The site on the Epilithonimonas Por secretion system C-terminal sorting domain-containing protein posed a problem of mixed chemistry. Its strands and loops set hydrophobic side chains among charges and hydroxyls, so a binder had to cover nonpolar surface without stranding polar groups away from water or a partner.

Target sequence: MVTLAADNSGKNGILIYKDNENFIVKSENNLDEVSVYDTVGRLIYISKNAKKEVLINKNNLPEGMYIIKAISRNTTITKKVLK

Starting minibinder, 94 residues: DEEEEEEDDDFEFEDDSDEAIFQDMLKNRARVVLRSRLKKRGAKNIKARVKRLARRIVRFFKKNLDPVIGDSERFEKLFESLDSYIDKVLAKLD

Folding the sequences together gives this model.
Amino acid sequence: MVTLAADNSGKNGILIYKDNENFIVKSENNLDEVSVYDTVGRLIYISKNAKKEVLINKNNLPEGMYIIKAISRNTTITKKVLK
Amino acid sequence: DEEEEEEDDDFEFEDDSDEAIFQDMLKNRARVVLRSRLKKRGAKNIKARVKRLARRIVRFFKKNLDPVIGDSERFEKLFESLDSYIDKVLAKLD
């Protein structure tokens, strides 16, 4: 049972966090979309594979702020994440 | 001259709204694209022009931003529309 503090929406049991190699999105329901953008809206990564866990390798990304958007069951959650 | 600092990005803007996050993203992208396009055209006063035009472009797009954020097909096309609108705006300038 994993609980992560605060996203903007907070309703679908969606967890967004990171480890040394990846941004990580987990959900109890299928993730209809997970996307990562830089601060100027360039799409860095997108997955529409309806998984409950998405790992996004960040090793090749520059240091900085990224925006992760996750969509599940009509709920959209957005979080700013530092690399 | 443009007073875009009124966007309130320092003290409370992001925690309450997905829309605020994406408005900043639109602003940043508009500034990057405008700067690149104006440099290629040999324009003068690029910094001031970028600030003025970016504000106009963001104002145009933010009116309908909220219903687009949750619609993945429309969101993907948002930035194509932004770039296209920038080109149209610049084509009307001298």

Every structure and binding outcome here was predicted by computation, and none was measured.

In the starting binder's first helix, Asp18, Ile21 and Phe22 lay against target Thr78, the latter two also meeting target Ile67. Binder Met25 covered target Tyr37, Val40, Gly41 and Ile67, while binder Asn28 and Arg29 met target Val40. From the second helix, the backbone of Ile69 hydrogen-bonded to target Lys69. In the third, Ser72 hydrogen-bonded to target Glu33, and Phe75 and Phe79 rested on target Tyr37 and Gly41, respectively. All replacements were made in the binder.

Trial 1 made the loop replacement Asp71Asn, and computed binding held about level. Aspartate had no persistent target contact, and the neutral amide only grazed target Lys69, suggesting that this charge mattered little. The starting design was retained.

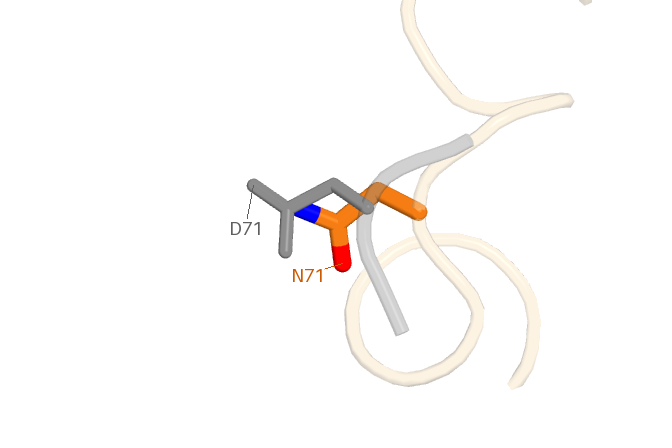
Asp71Asn, with the old side chain gray and the new one orange; target residues, blue in other close-ups, are too distant to appear. In every panel, a dashed line is a polar contact in that particular model; the text counts only contacts that most of the models share.

Trial 2 combined Met25His and Phe79Thr. Computed binding went down sharply, and both were dropped. Methionine had spanned target Tyr37, Val40, Gly41 and Ile67, and phenylalanine had covered the same glycine, but the variant could not be placed reliably. More polar side chains probably suited this patch poorly, though neither replacement was tested alone.

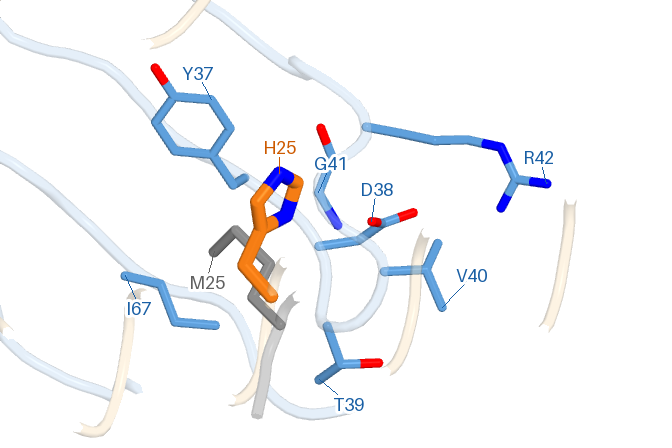
Met25His laid onto the earlier pose, with target Tyr37, Val40, Gly41 and Ile67.

With Glu14Gln in trial 3, computed binding was essentially unchanged, and the replacement was not kept. Neither loop side chain engaged the target steadily. Binder Met25 lost contact with target Val40 at no apparent cost.

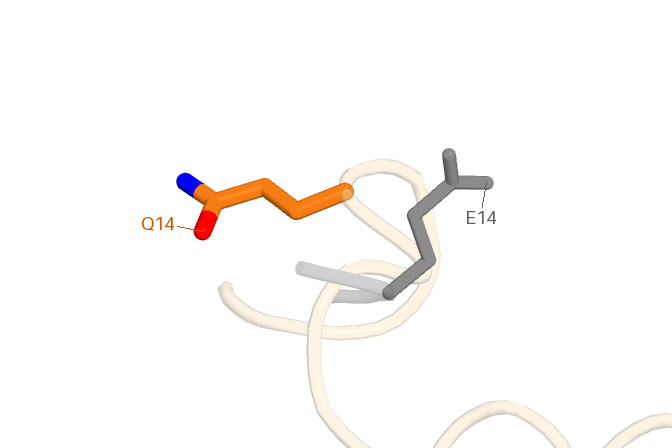
Glu14Gln, with the old binder laid onto the new pose and no target residue near enough to draw.

Ser72Lys and Glu76Phe, in trial 4, sent computed binding far down and were discarded. Serine had hydrogen-bonded to target Glu33, while glutamate had no stable partner. No dependable pose emerged for the variant. Repulsion from target Lys69 or crowding by the new ring was plausible, but could not be established.

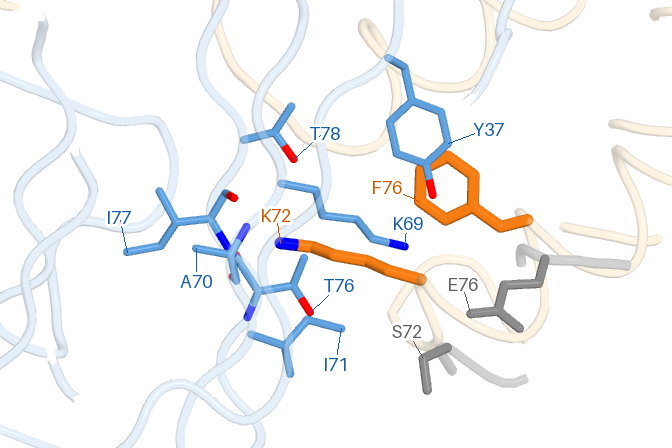
Ser72Lys and Glu76Phe laid onto the earlier pose, with target Tyr37, Lys69, Ile71 and Thr78.

Trial 5 paired Ser72Thr with Phe79Met, and computed binding went up greatly. Threonine kept the hydrogen bond to target Glu33, added one to target Lys69 and settled against target Ile46. Its extra methyl group seemed suited to this border between charged and nonpolar surface. Methionine only brushed target Gly41, which phenylalanine had covered. Binder Phe22 and Glu76 gained contacts with target Tyr37 and Leu43, respectively, while binder Met25 lost target Val40. Credit belonged to the pair, and the variant became the best design so far.

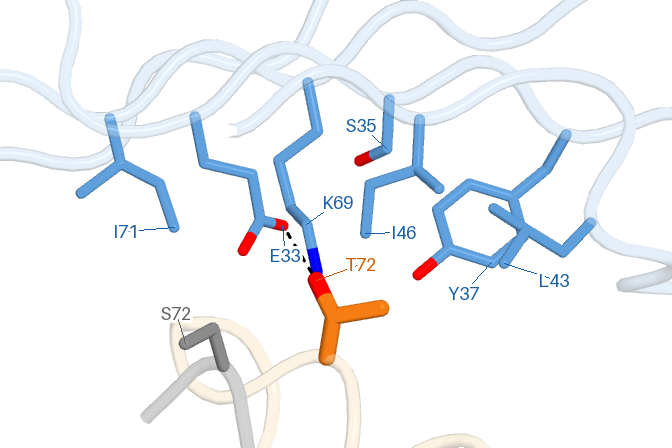
Ser72Thr among target Glu33, Tyr37, Leu43, Ile46 and Lys69.

After Asp18Thr in trial 6, computed binding went up, and the replacement was carried forward. Both first-helix residues hydrogen-bonded to target Thr78, but in this comparison threonine also nestled against it. A neutral, branched side chain may have matched that uncharged neighbour better than a carboxylate, which is costly to remove from water.

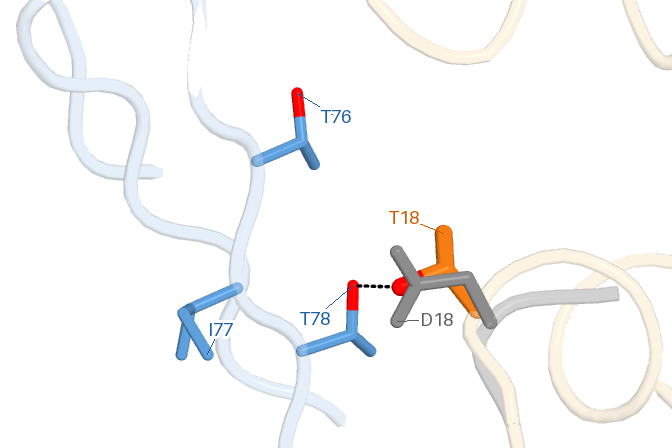
Asp18Thr beside target Thr76, Ile77 and Thr78.

Trial 7 introduced Asn28Met and Val32Ala into the first helix; computed binding scarcely moved, and neither was kept. Asparagine had hydrogen-bonded to the backbone of target Thr39, and both original residues had leaned on target Val40. Only glancing contacts remained, so those interactions appeared dispensable.

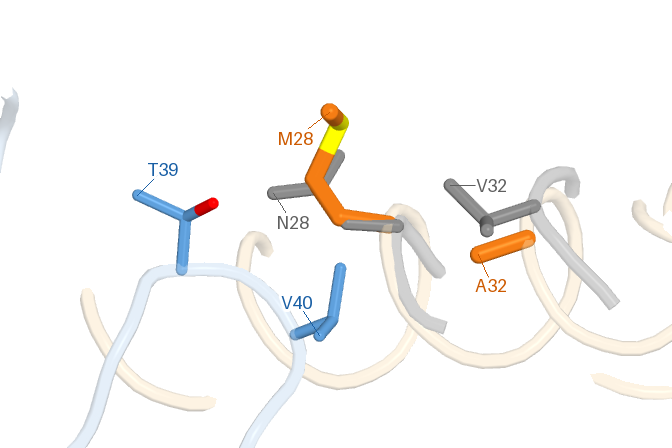
Asn28Met and Val32Ala beside target Thr39 and Val40.

Thr18Gly, in trial 8, brought computed binding down, so threonine stayed. Glycine gave up the hydrogen bond and close fit with target Thr78, and its flexibility may also have loosened the helix. Elsewhere, binder Phe22 gained contact with target Ile67, and binder Asn28 slipped off target Val40.

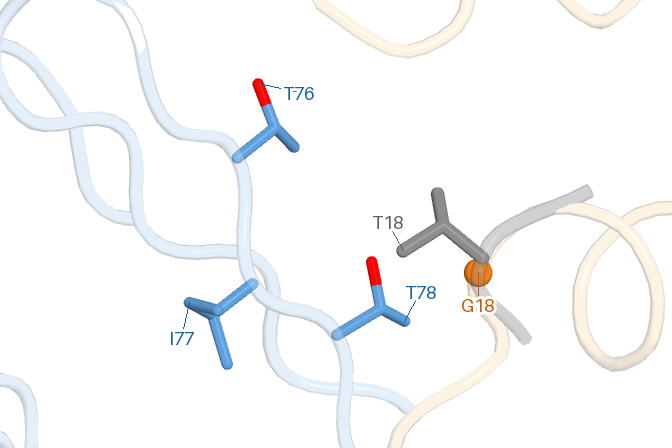
Thr18Gly with target Thr76, Ile77 and Thr78.

Trial 9 tested Arg29Tyr, and computed binding went down steeply. From the first helix, arginine had lain along target Val40 and hydrogen-bonded to its backbone; tyrosine gave no trustworthy pose. A rigid ring presumably could not reproduce the reach of a flexible chain ending in hydrogen-bond donors. Arginine was retained.

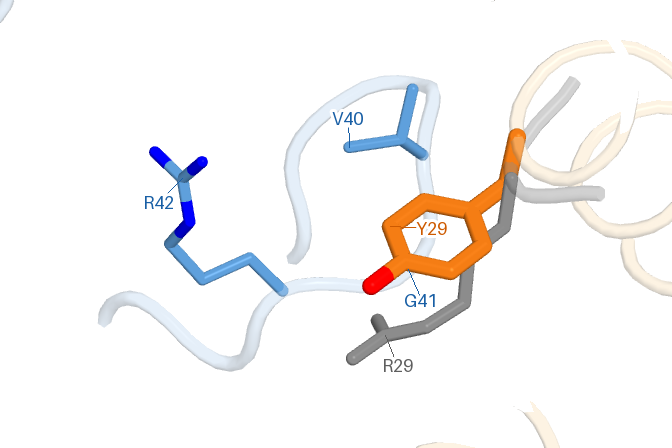
Arg29Tyr laid onto the earlier pose, with target Val40, Gly41 and Arg42.

In trial 10, Asp16Glu and Thr72Ser lowered computed binding and were set aside. The longer loop residue still touched target Lys80 but lost aspartate's salt bridge to it. Serine hydrogen-bonded to target Glu33 and Tyr37, yet lacked threonine's bond to target Lys69 and its packing against target Leu43 and Ile46. Either replacement could have been responsible.

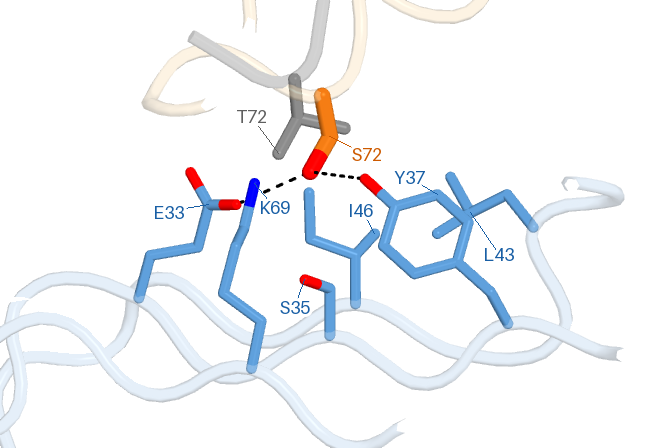
Thr72Ser among target Glu33, Tyr37, Leu43, Ile46 and Lys69.

Trial 11 was Thr72Phe, which took computed binding down and was not adopted. The ring lay against target Tyr37 and Lys69 but could not supply threonine's hydrogen bonds. The pose shifted, separating binder Thr18 from target Thr78 and binder Phe22 from target Tyr37. New contacts, including a salt bridge from binder Asp24 to target Lys80, apparently did not compensate.

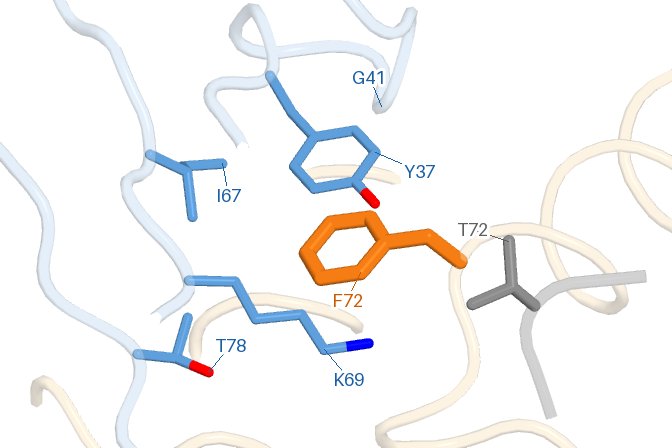
Thr72Phe, with the old binder laid onto the new pose, near target Tyr37, Ile67 and Lys69.

When trial 12 combined Thr18Asp and Glu76Gln, computed binding went down, and the pair was dropped. Aspartate preserved the contacts with target Thr78 and even added a bond to its backbone, so local contacts did not explain the decline, though it agreed with trial 6. Glutamine only skimmed target Tyr37, Gly41 and Leu43, whereas glutamate had rested on that leucine. Binder Phe22 lost target Tyr37, and binder Arg29 lost its bond to target Val40.

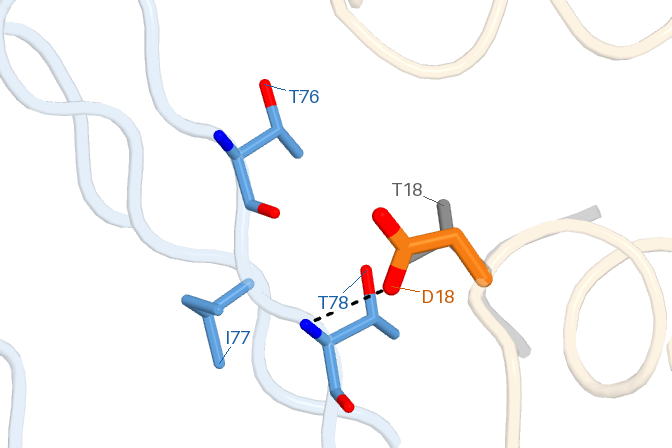
Thr18Asp next to target Thr76, Ile77 and Thr78.

Trial 13 joined Glu76Gln with Leu82Val in the third helix. Computed binding went up, and both entered the best design so far. Here glutamine kept the packing against target Leu43 and hydrogen-bonded to the backbone of target Gly41, plausibly because an amide can donate a bond where a carboxylate cannot. Binder Phe13 gained contacts with target Met65 and Lys80, and binder Thr72 bonded to target Tyr37, while binder Arg29 lost its bond to target Val40. Neither residue at binder position 82 touched the target steadily, but an indirect contribution remained possible, since glutamine was never tested alone.

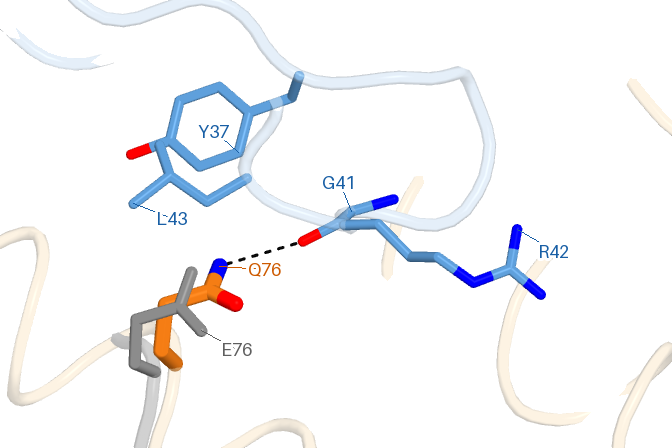
Glu76Gln with target Tyr37, Gly41, Arg42 and Leu43.

Ser17Thr and Asp66Glu left computed binding about where it was in trial 14, and were not carried forward. These conservative replacements, in a loop and the second helix, had no lasting target contact before or after.

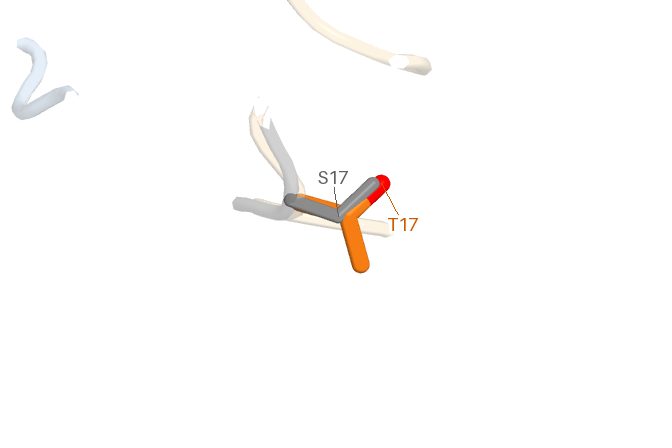
Ser17Thr, with no target residue close enough to draw.

In trial 15, Val68Ser drove computed binding far down and was rejected. Neither second-helix residue contacted the target steadily, so the cause was probably indirect, perhaps weakened packing within the binder. Binder Phe13 left target Met65 and Lys80, and binder Asp16 lost its salt bridge to that lysine. Binder Ile21, Asp24 and Arg29 gained interactions with target Lys79, Lys80 and Val40, respectively, without making up the difference.

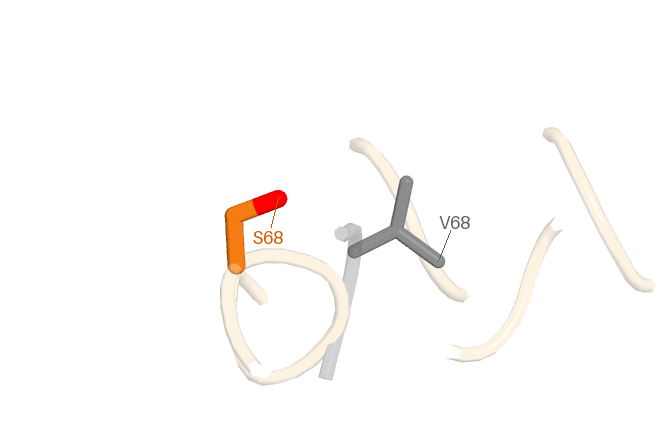
Val68Ser, with the old binder laid onto the new pose and no target residue within drawing range.

Trial 16 made Phe22Gly, and computed binding went down by a wide margin. The ring had lain against target Lys69, whereas glycine held no contact. Binder Phe13 lost its packing, binder Phe75 left target Gly41, and the same three interactions appeared as in trial 15. Removing a large side chain from the first helix probably unsettled the wider interface. Phenylalanine stayed.

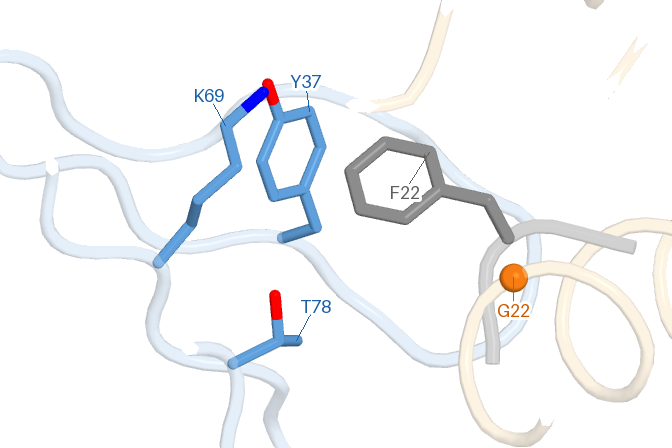
Phe22Gly near target Tyr37, Lys69 and Thr78.

With Asp24Gln and Asp71Asn in trial 17, computed binding remained much the same, and neither was kept. Binder position 24 had no steady partner in either form, and position 71 merely grazed target Lys69 in both, so neither charge appeared important.

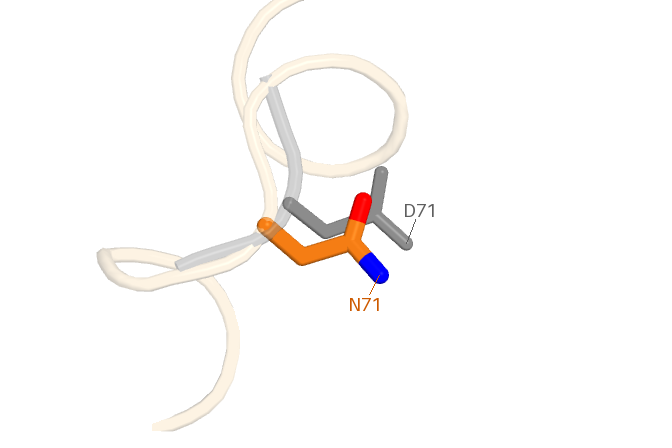
Asp71Asn, with no target residue near enough to show.

The best design overall came from trial 13 and carried Asp18Thr, Ser72Thr, Glu76Gln, Phe79Met and Leu82Val. Its computed binding was far above the start, and its interface was predicted with confidence.

Final sequence: DEEEEEEDDDFEFEDDSTEAIFQDMLKNRARVVLRSRLKKRGAKNIKARVKRLARRIVRFFKKNLDPVIGDTERFQKLMESVDSYIDKVLAKLD

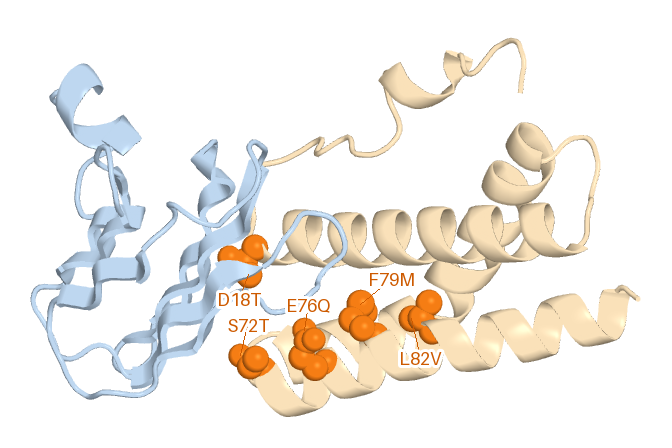
The whole final complex, with the target pale blue, the binder pale orange and side chains that differ from the start as orange spheres.

The predictions favored a nonpolar centre, with binder Ile21, Met25 and Phe75 covering the patch around target Tyr37, Gly41 and Ile67, and the ring of binder Phe22 against target Lys69. Around it, they favored compact side chains able both to pack and to hydrogen-bond: binder Thr18 at target Thr78, and binder Thr72 between target Glu33, Tyr37, Lys69, Leu43 and Ile46. The preferred design also set binder Gln76 by the target Gly41 backbone, binder Arg29 along target Val40, the binder Ile69 backbone at target Lys69, and binder Phe13 and Asp16 at target Lys80.

On the binder, the predictions argued against glycine at 18 or 22, aspartate at 18, tyrosine at 29, phenylalanine at 72, and serine at 68, even though that position made no steady target contact. Less certainly, because they were tested only in pairs, they disfavored polar residues at 25 and 79, glutamate at 16, serine or lysine at 72, and phenylalanine at 76.